# Side-chain replacements in a nanobody against Arcicella glyoxalase

The target is a glyoxalase from Arcicella.

Target sequence: MNRETDIKNIRPILTFEIEAEGELEKFQNEVLRPILKLQHELLKQIFKTYCDKRKGTFYKLSDKDKLIYIDQAVRKDMKFKHYLEGIITGVFTLEEYQNFLKNEEELTKRMVNLLVQRLQSGV

Starting nanobody, numbered sequentially along the chain: QLQLQESGPGLVKPSETLSLTCTVSGGSVSDVKYYWGWIRQPPGKGLEWIGHILGARITLYNPSLENRVTISVDTSKNQFSLKLSSVTAADTAVYYCARADRFEPGAELGEGWYRGQGTLVTVSS

Backbone model:
């Protein structure tokens, strides 16, 4: 098994109209977005479990309030936020992890933004 | 038929605030099916997502710009707006207001956005 090659091979190939302008946008489009798509069904199950452990309050909300709930859960529940970040970073190659660290604060914000949008697409 | 119309000054002085408004017809800025957002294209470069608002309430901003960006909604006028503070020449671009379908994750930058005509904003002394 070659972890680096195998991790890259399981990712979907995404095509974007926008040409990546800088390192951050390239990382987002070439690393973060494919991994988020790869992890989509797992992320749905993780969020379901999150909600079930909180008495299922989420399921009773209007669609608008569900969208707010997701935004707040991912951004404000630090334990959950870090759990989700680990789901994404755990699928990085070692080279990608080193590149991530070079701009860790901003790339983490981009990752969280994409996580919020990904979970909101299910409502 | 959805229509998006950008309005605002085409010239802004350095250090001042760039302010644009998008008037929406054929849709509602309160519709939670859609992100309502701003995208820009600096000369000779690709499109850059600035940010968007969902349901007139939930904002998401490009982290490279977030300290300078505010997107807001006026539901009574069916408009949403962009304010970008402390502008420099690097903020010269064609600015587009746009709508994206929330159900298509991963399409939010440049593709999958229904864009207005765009308005050139030049930052110059």
């Amino acid at each position: 098994m070659n972890r680096e090659t195998d991790i890259k091979n399981i990712r979907p190939i995404l095509t974007f109209e926008i040409e990546a302008e800088g390192e951050l946008e390239k990382f987002q489009n070439e690393v973060l977005r494919p991994i988020l798509k790869l992890q989509h069904e797992l992320l749905k199950q993780i969020f379901k479990t999150y909600c079930d452990k909180r008495k299922g309050t989420f399921y009773k909300l209007s669609d608008k309030d569900k969208l707010i709930y997701i935004d707040q859960a991912v951004r404000k529940d630090m334990k959950f936020k870090h759990y989700l970040e680990g789901i994404i970073t755990g699928v990085f190659t070692l080279e990608e992890y080193q590149n991530f660290l070079k701009n860790e604060e901003e790339l983490t914000k981009r990752m969280v933004n994409l996580l919020v949008q990904r979970l909101q697409s299910g409502v | 038929q959805l229509q998006l119309q950008e309005s605002g000054p085409g010239l802004v002085k350095p250090s001042e605030t760039l302010s644009l408004t998008c008037t929406v017809s054929g849709g509602s800025v309160s519709d939670v099916k859609y992100y309502w957002g701003w995208i820009r294209q600096p000369p000779g470069k690709g499109l850059e997502w600035i940010g968007h608002i969902l349901g007139a309430r939930i904002t998401l901003y490009n982290p490279s710009l977030e300290n300078r960006v505010t997107i807001s909604v006026d539901t009574s006028k069916n408009q949403f707006s962009l304010k970008l503070s402390s502008v420099t020449a690097a903020d010269t671009a064609v600015y587009y207001c746009a709508r994206a379908d929330r159900f298509e994750p991963g399409a939010e930058l440049g593709e999958g956005w229904y864009r207005g005509q765009g308005t050139l904003v030049t930052v110059s002394s």

All structures and outcomes here come from computation, and none has been measured in an experiment.

Step 1. The first replacement is Arg102 to Tyr in the binder's CDR3. The arginine rests against target Leu67 and hydrogen-bonds to the target backbone at Gln120 and Val123. When the replacement is modeled, the complex is greatly destabilized, so the starting design stays. No reliable pose emerges, probably because a rigid ring cannot reproduce arginine's backbone bonds.

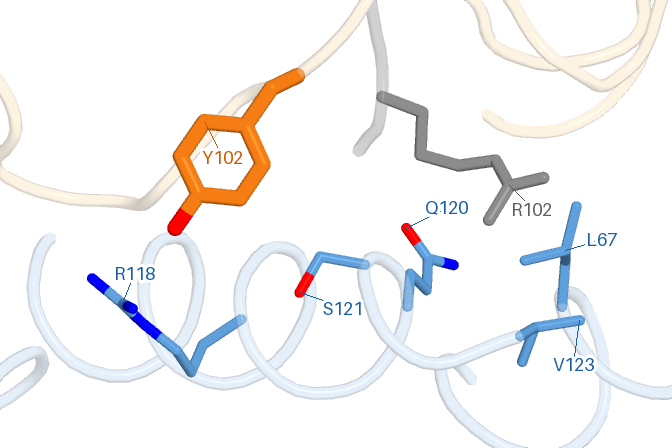
Arg102 to Tyr overlaid on the earlier pose, with the old side chain gray, the new one orange, and target Leu67, Gln120, Val123 and their neighbors blue. The close-ups each come from a single predicted structure, whose polar contacts are dashed; some don't hold up in repeat predictions, and the text doesn't count them.

Step 2. Binder Arg102 to Phe puts a purely nonpolar ring in place of the same contacts with target Leu67, Gln120 and Val123. For this binder, the replacement is predicted to hinder binding severely, and it is dropped. The binder's placement becomes uncertain. Phenylalanine might cover the leucine, but its side chain has no donor for backbone carbonyls.

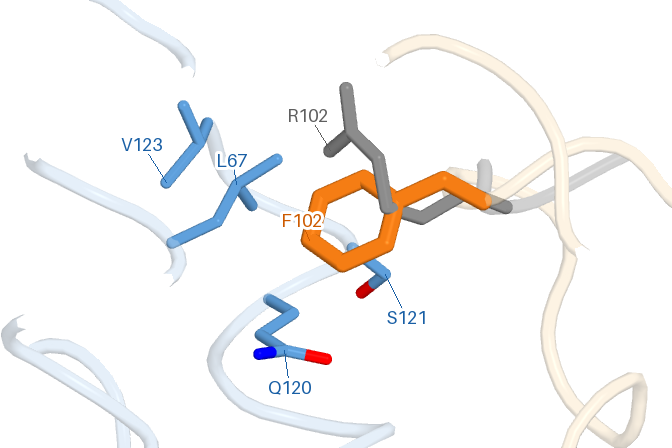
Arg102 to Phe overlaid on the earlier pose, beside target Leu67, Gln120 and Val123.

Step 3. Gly55 to Glu adds an acidic side chain to the binder's CDR2, where the glycine only grazes target Lys64. Against the best design so far, predicted binding is weaker, and glycine stays. The model gives no dependable pose, despite the opposite charge nearby. The loop may need glycine's small size or backbone freedom.

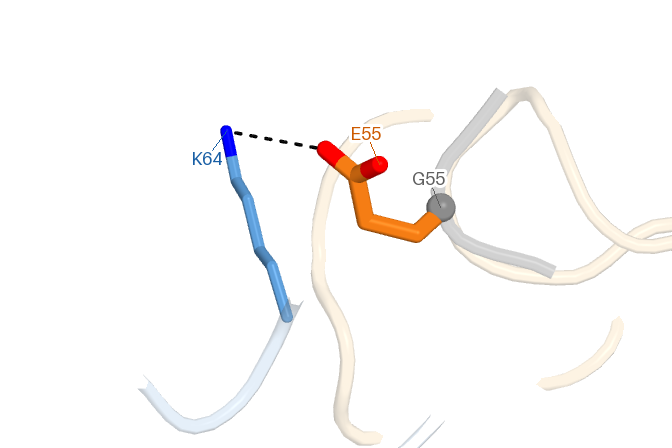
Gly55 to Glu, shown with target Lys64.

Step 4. Leu109 to Asn makes a CDR3 position polar where the leucine lies against target Arg33. In the model, the stability of the complex is essentially unaffected, and leucine is retained. Asparagine still touches Arg33 and adds a hydrogen bond to it, while binder Ser64 loses its bond to target Arg110. The gain and loss may cancel.

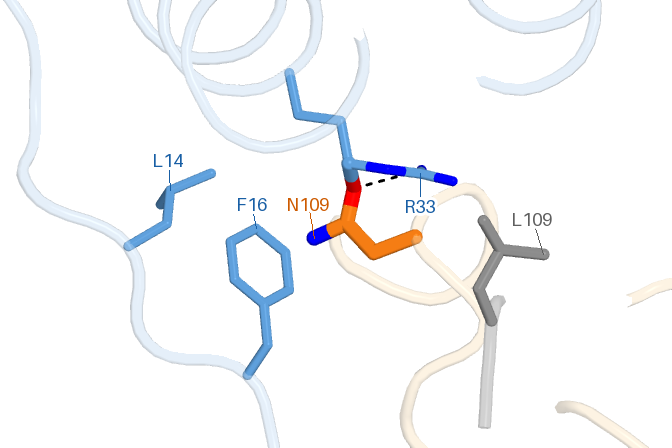
Leu109 to Asn near target Phe16 and Arg33, with the old binder overlaid on the new pose.

Step 5. Leu109 to Lys changes the same binder residue next to target Arg33. This replacement is expected to hinder binding greatly and is set aside. No trustworthy pose results. Since neutral asparagine is tolerated here, the likely trouble is repulsion between the lysine and Arg33.

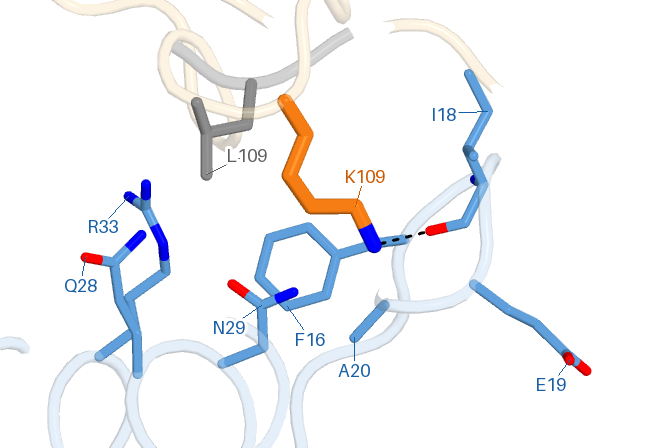
Leu109 to Lys among target residues including Phe16, Asn29 and Arg33.

Step 6. Binder Arg102 to Gln offers a neutral amide where arginine meets target Leu67 and the backbone of Gln120 and Val123. Compared with the best design so far, computed binding is far weaker, so arginine stays. The pose is unresolved. Glutamine can donate hydrogen bonds, but it probably lacks the reach or charge needed here.

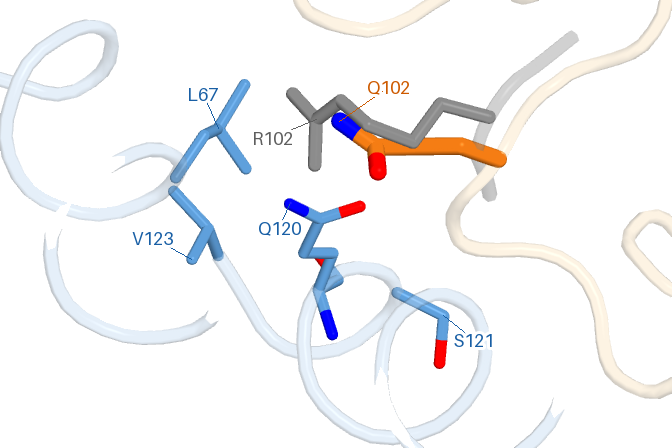
Arg102 to Gln, with target Leu67, Gln120, Ser121 and Val123.

Step 7. Binder Arg102 to Leu tries a branched aliphatic group at that same site beside target Leu67, Gln120 and Val123. The modeled complex is strongly destabilized, and the variant is discarded. There is no credible pose to inspect, but nonpolar contact alone seems unable to make up for the backbone hydrogen bonds.

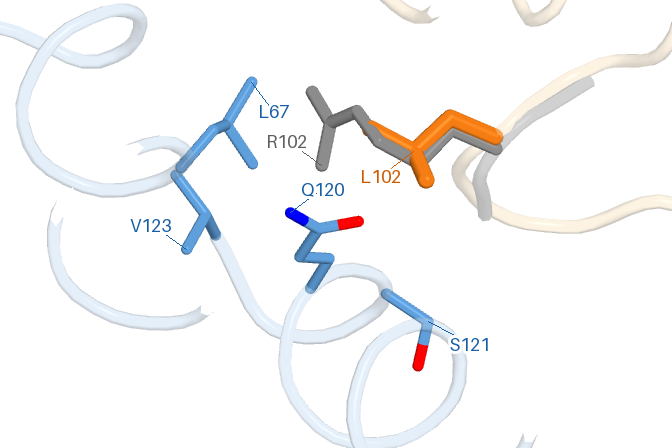
Arg102 to Leu overlaid on the earlier pose, near target Leu67, Gln120 and Val123.

Step 8. Ile58 to Tyr enlarges a CDR2 residue that sits on Leu67 and Ile68 in a target helix. For this binder, the change is predicted to hinder binding badly, and isoleucine remains. The model cannot place the variant reliably. A compact hydrophobic side chain probably fits this patch better than a long ring with a polar tip.

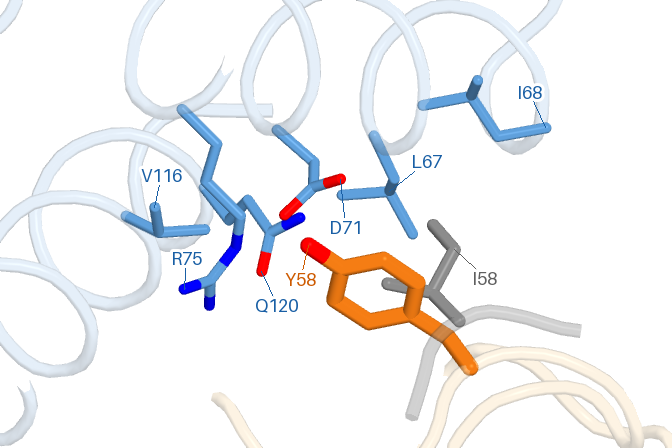
Ile58 to Tyr among target residues including Leu67, Ile68 and Asp71.

Step 9. Tyr35 to Ile alters a CDR1 residue that hydrogen-bonds to target Gln120. Relative to the best design so far, predicted binding is much weaker, so tyrosine is kept. No well-defined complex is obtained. Isoleucine is shorter and has no hydroxyl, so it presumably leaves Gln120 without this partner.

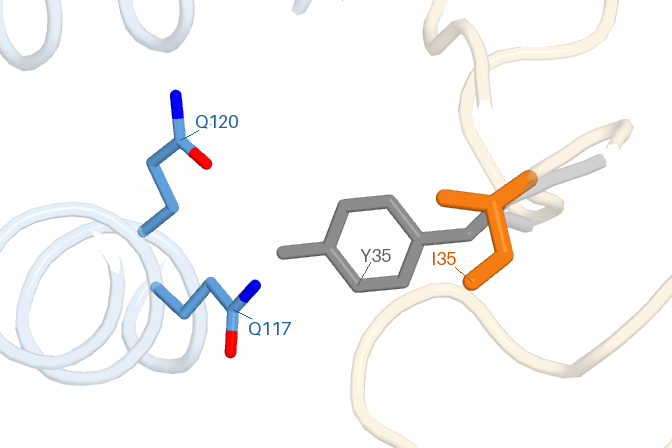
Tyr35 to Ile, with target Gln117 and Gln120.

Step 10. His52 to Asp introduces a negative charge in CDR2, where the histidine makes only faint contact with target Gln117. When this is modeled, the complex is heavily destabilized, and histidine stays. The pose is uncertain, and so light a contact does not explain the loss. One possibility is the cost of burying an unpaired charge.

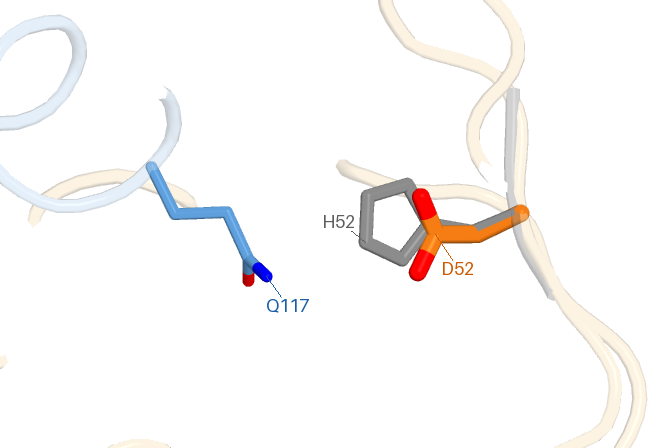
His52 to Asp overlaid on the earlier pose, next to target Gln117.

Step 11. Gly106 to Asp adds an acidic side chain to CDR3, where the glycine just brushes target Arg33. The replacement is predicted to help binding greatly and is carried forward. Asp106 lies against target Lys37 and forms salt bridges with it and target Arg118, while binder Leu109 loses contact with Arg33. Pairing a carboxylate with this basic patch likely outweighs that loss.

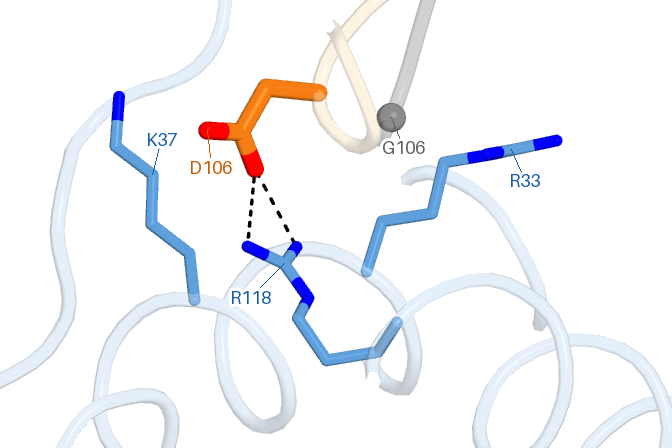
Gly106 to Asp, with target Arg33, Lys37 and Arg118.

Step 12. In the binder that now carries Asp106, the replacement is Arg102 to His. Here the arginine touches target Leu67 and Gln120 and bonds to the backbone of Gln120 and Val123. Against the best design so far, modeled binding is far weaker, and arginine is retained. Histidine keeps only the Val123 bond. Binder Tyr35 loses its bond to Gln120, and binder Val32 and Lys45 part from target Leu67 and Glu21, respectively. Framework Gly46 and Leu47 gain contacts around target Glu17 and Glu19, suggesting that the binder shifts to accommodate the shorter side chain.

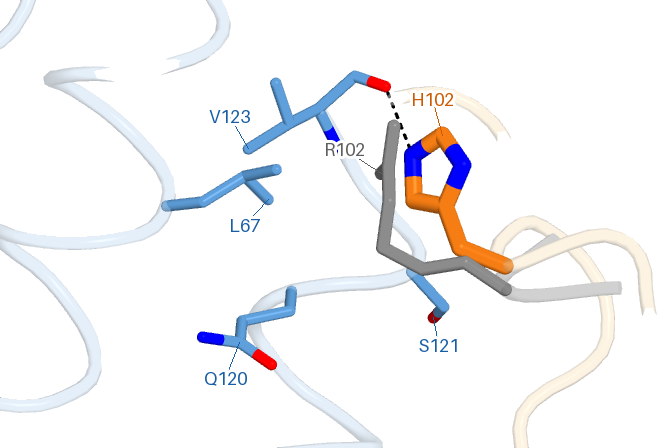
Arg102 to His, beside target Leu67, Gln120, Ser121 and Val123.

Step 13. Binder Arg102 to Lys exchanges one long basic residue for another at target Leu67, Gln120 and Val123. The modeled complex is destabilized, so arginine stays, although the penalty is smaller than for the preceding replacements here. Lysine preserves the packing and the Gln120 backbone bond but misses Val123. Length and charge appear to do part of the job, while bridging to Val123 as well seems to need arginine's broad guanidinium group.

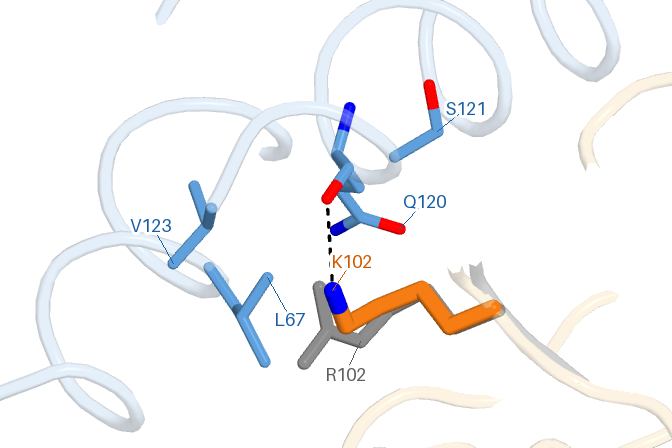
Arg102 to Lys, with target Leu67, Gln120, Ser121 and Val123.

Step 14. Phe103 to Lys changes a CDR3 residue that only skims target Ser121 and Val123. For this binder, the replacement is expected to help binding, and it joins Asp106. Lysine makes equally slight contact, and binder Glu108 loses its packing and salt bridge with target Arg33. The contacts do not account for the improvement.

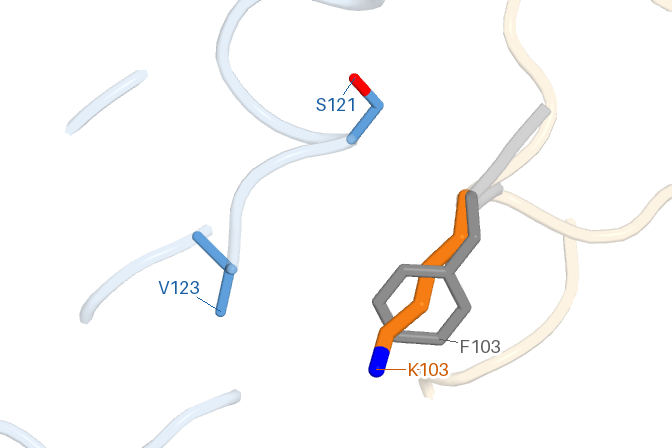
Phe103 to Lys, near target Ser121 and Val123.

Step 15. Leu60 to Phe places an aromatic ring in CDR2, where the leucine lies along target Asn113 and Gln117. Compared with the best design so far, predicted binding is stronger, and the replacement is adopted. Phe60 keeps those contacts and reaches target Val116. Binder Tyr35 now touches Gln117 and binder His52 hydrogen-bonds to it, although binder Val32 leaves target Lys64. The wider ring probably seats the binder more snugly on the helix.

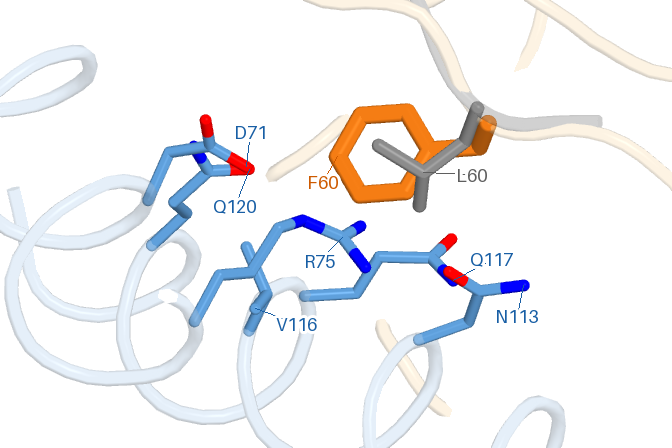
Leu60 to Phe among target residues including Asn113, Val116 and Gln117.

Step 16. Glu108 to Arg reverses the charge of a CDR3 residue that now rests on target Phe16. When it is modeled, the complex is about as stable as before, so glutamate remains. Arginine keeps Phe16, touches target Asn29 and bonds to the backbone of target Ile18. Among other shifts, binder Asp106 regains a lapsed salt bridge with target Lys37, and binder Glu48 and Glu111 no longer crowd acidic target residues. Binder Ser64 loses its bond to target Arg110, but the contacts do not clearly explain why the gains bring no net benefit.

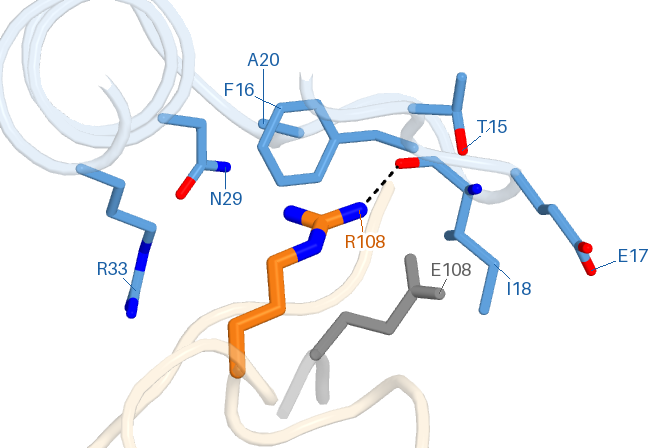
Glu108 to Arg among target residues including Phe16, Ile18 and Asn29.

Step 17. Val32 to Ile slightly lengthens a CDR1 side chain in contact with target Leu67. The replacement is computed to be binding-neutral and is not kept. Isoleucine touches target Asp63 and Lys64 as well as Leu67. Extra nonpolar contact with these charged residues may be worth little.

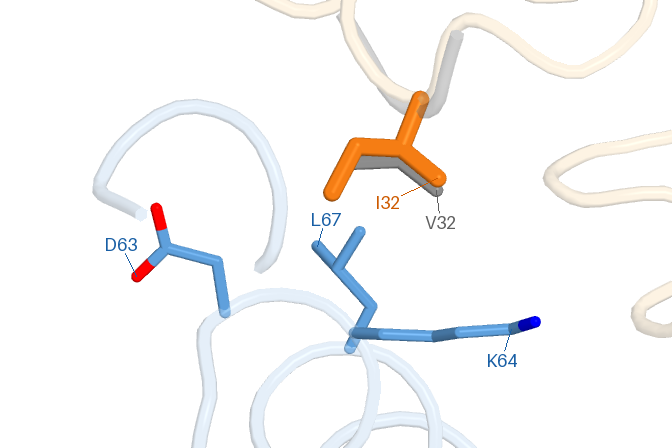
Val32 to Ile, with target Asp63, Lys64 and Leu67.

Step 18. Binder Lys103 to Gly removes the side chain that lightly contacts target Ser121 and Val123. Against the best design so far, predicted binding is roughly equivalent, and lysine stays. Glycine grazes only Ser121. Binder Ser64 loses its bond to target Arg110, while binder Glu48 no longer sits close to target Glu25. Because glycine serves about as well as lysine, the gain in step 14 probably comes from removing phenylalanine.

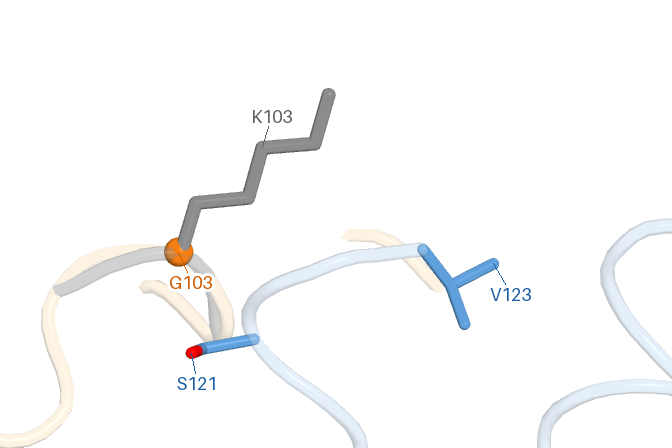
Lys103 to Gly, near target Ser121 and Val123.

The best design overall combines Gly106 to Asp, Phe103 to Lys and Leu60 to Phe. It is predicted to bind far better than the start, and its interface is modeled with confidence.

Final sequence: QLQLQESGPGLVKPSETLSLTCTVSGGSVSDVKYYWGWIRQPPGKGLEWIGHILGARITFYNPSLENRVTISVDTSKNQFSLKLSSVTAADTAVYYCARADRKEPDAELGEGWYRGQGTLVTVSS

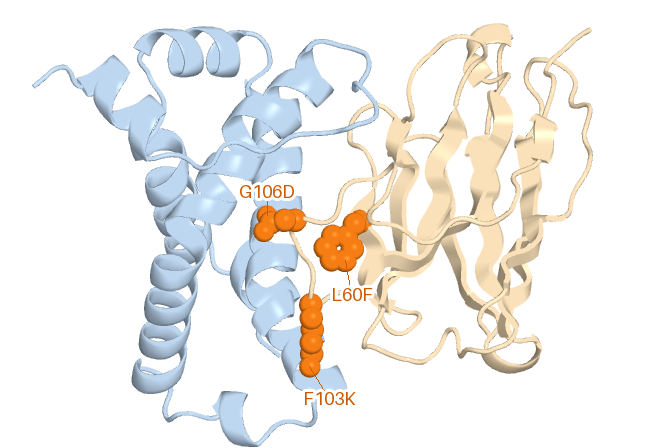
The whole final complex, with the target pale blue, the binder pale orange and the side chains that differ from the start as orange spheres.

Against this target, the predictions favor a CDR3 with arginine at 102 to reach the target backbone at Gln120 and Val123, and aspartate at 106 to meet target Lys37 and Arg118. In CDR2 they favor a compact hydrophobic Ile58 on target Leu67 and Ile68, and an aromatic Phe60 across target Asn113, Val116 and Gln117. Binder Tyr35 and His52 supply hydrogen bonds to target Gln120 and Gln117. Framework residues between Asn62 and Glu66 also contact target Glu106, Lys109 and Arg110, though no step tests them.

Binder positions 32, 108 and 109 tolerate some change, but added contacts there bring no predicted gain. In the binder, the models advise against replacing Arg102, even with lysine, and against isoleucine at 35, aspartate at 52, glutamate at 55, tyrosine at 58, phenylalanine at 103, and lysine at 109 beside target Arg33.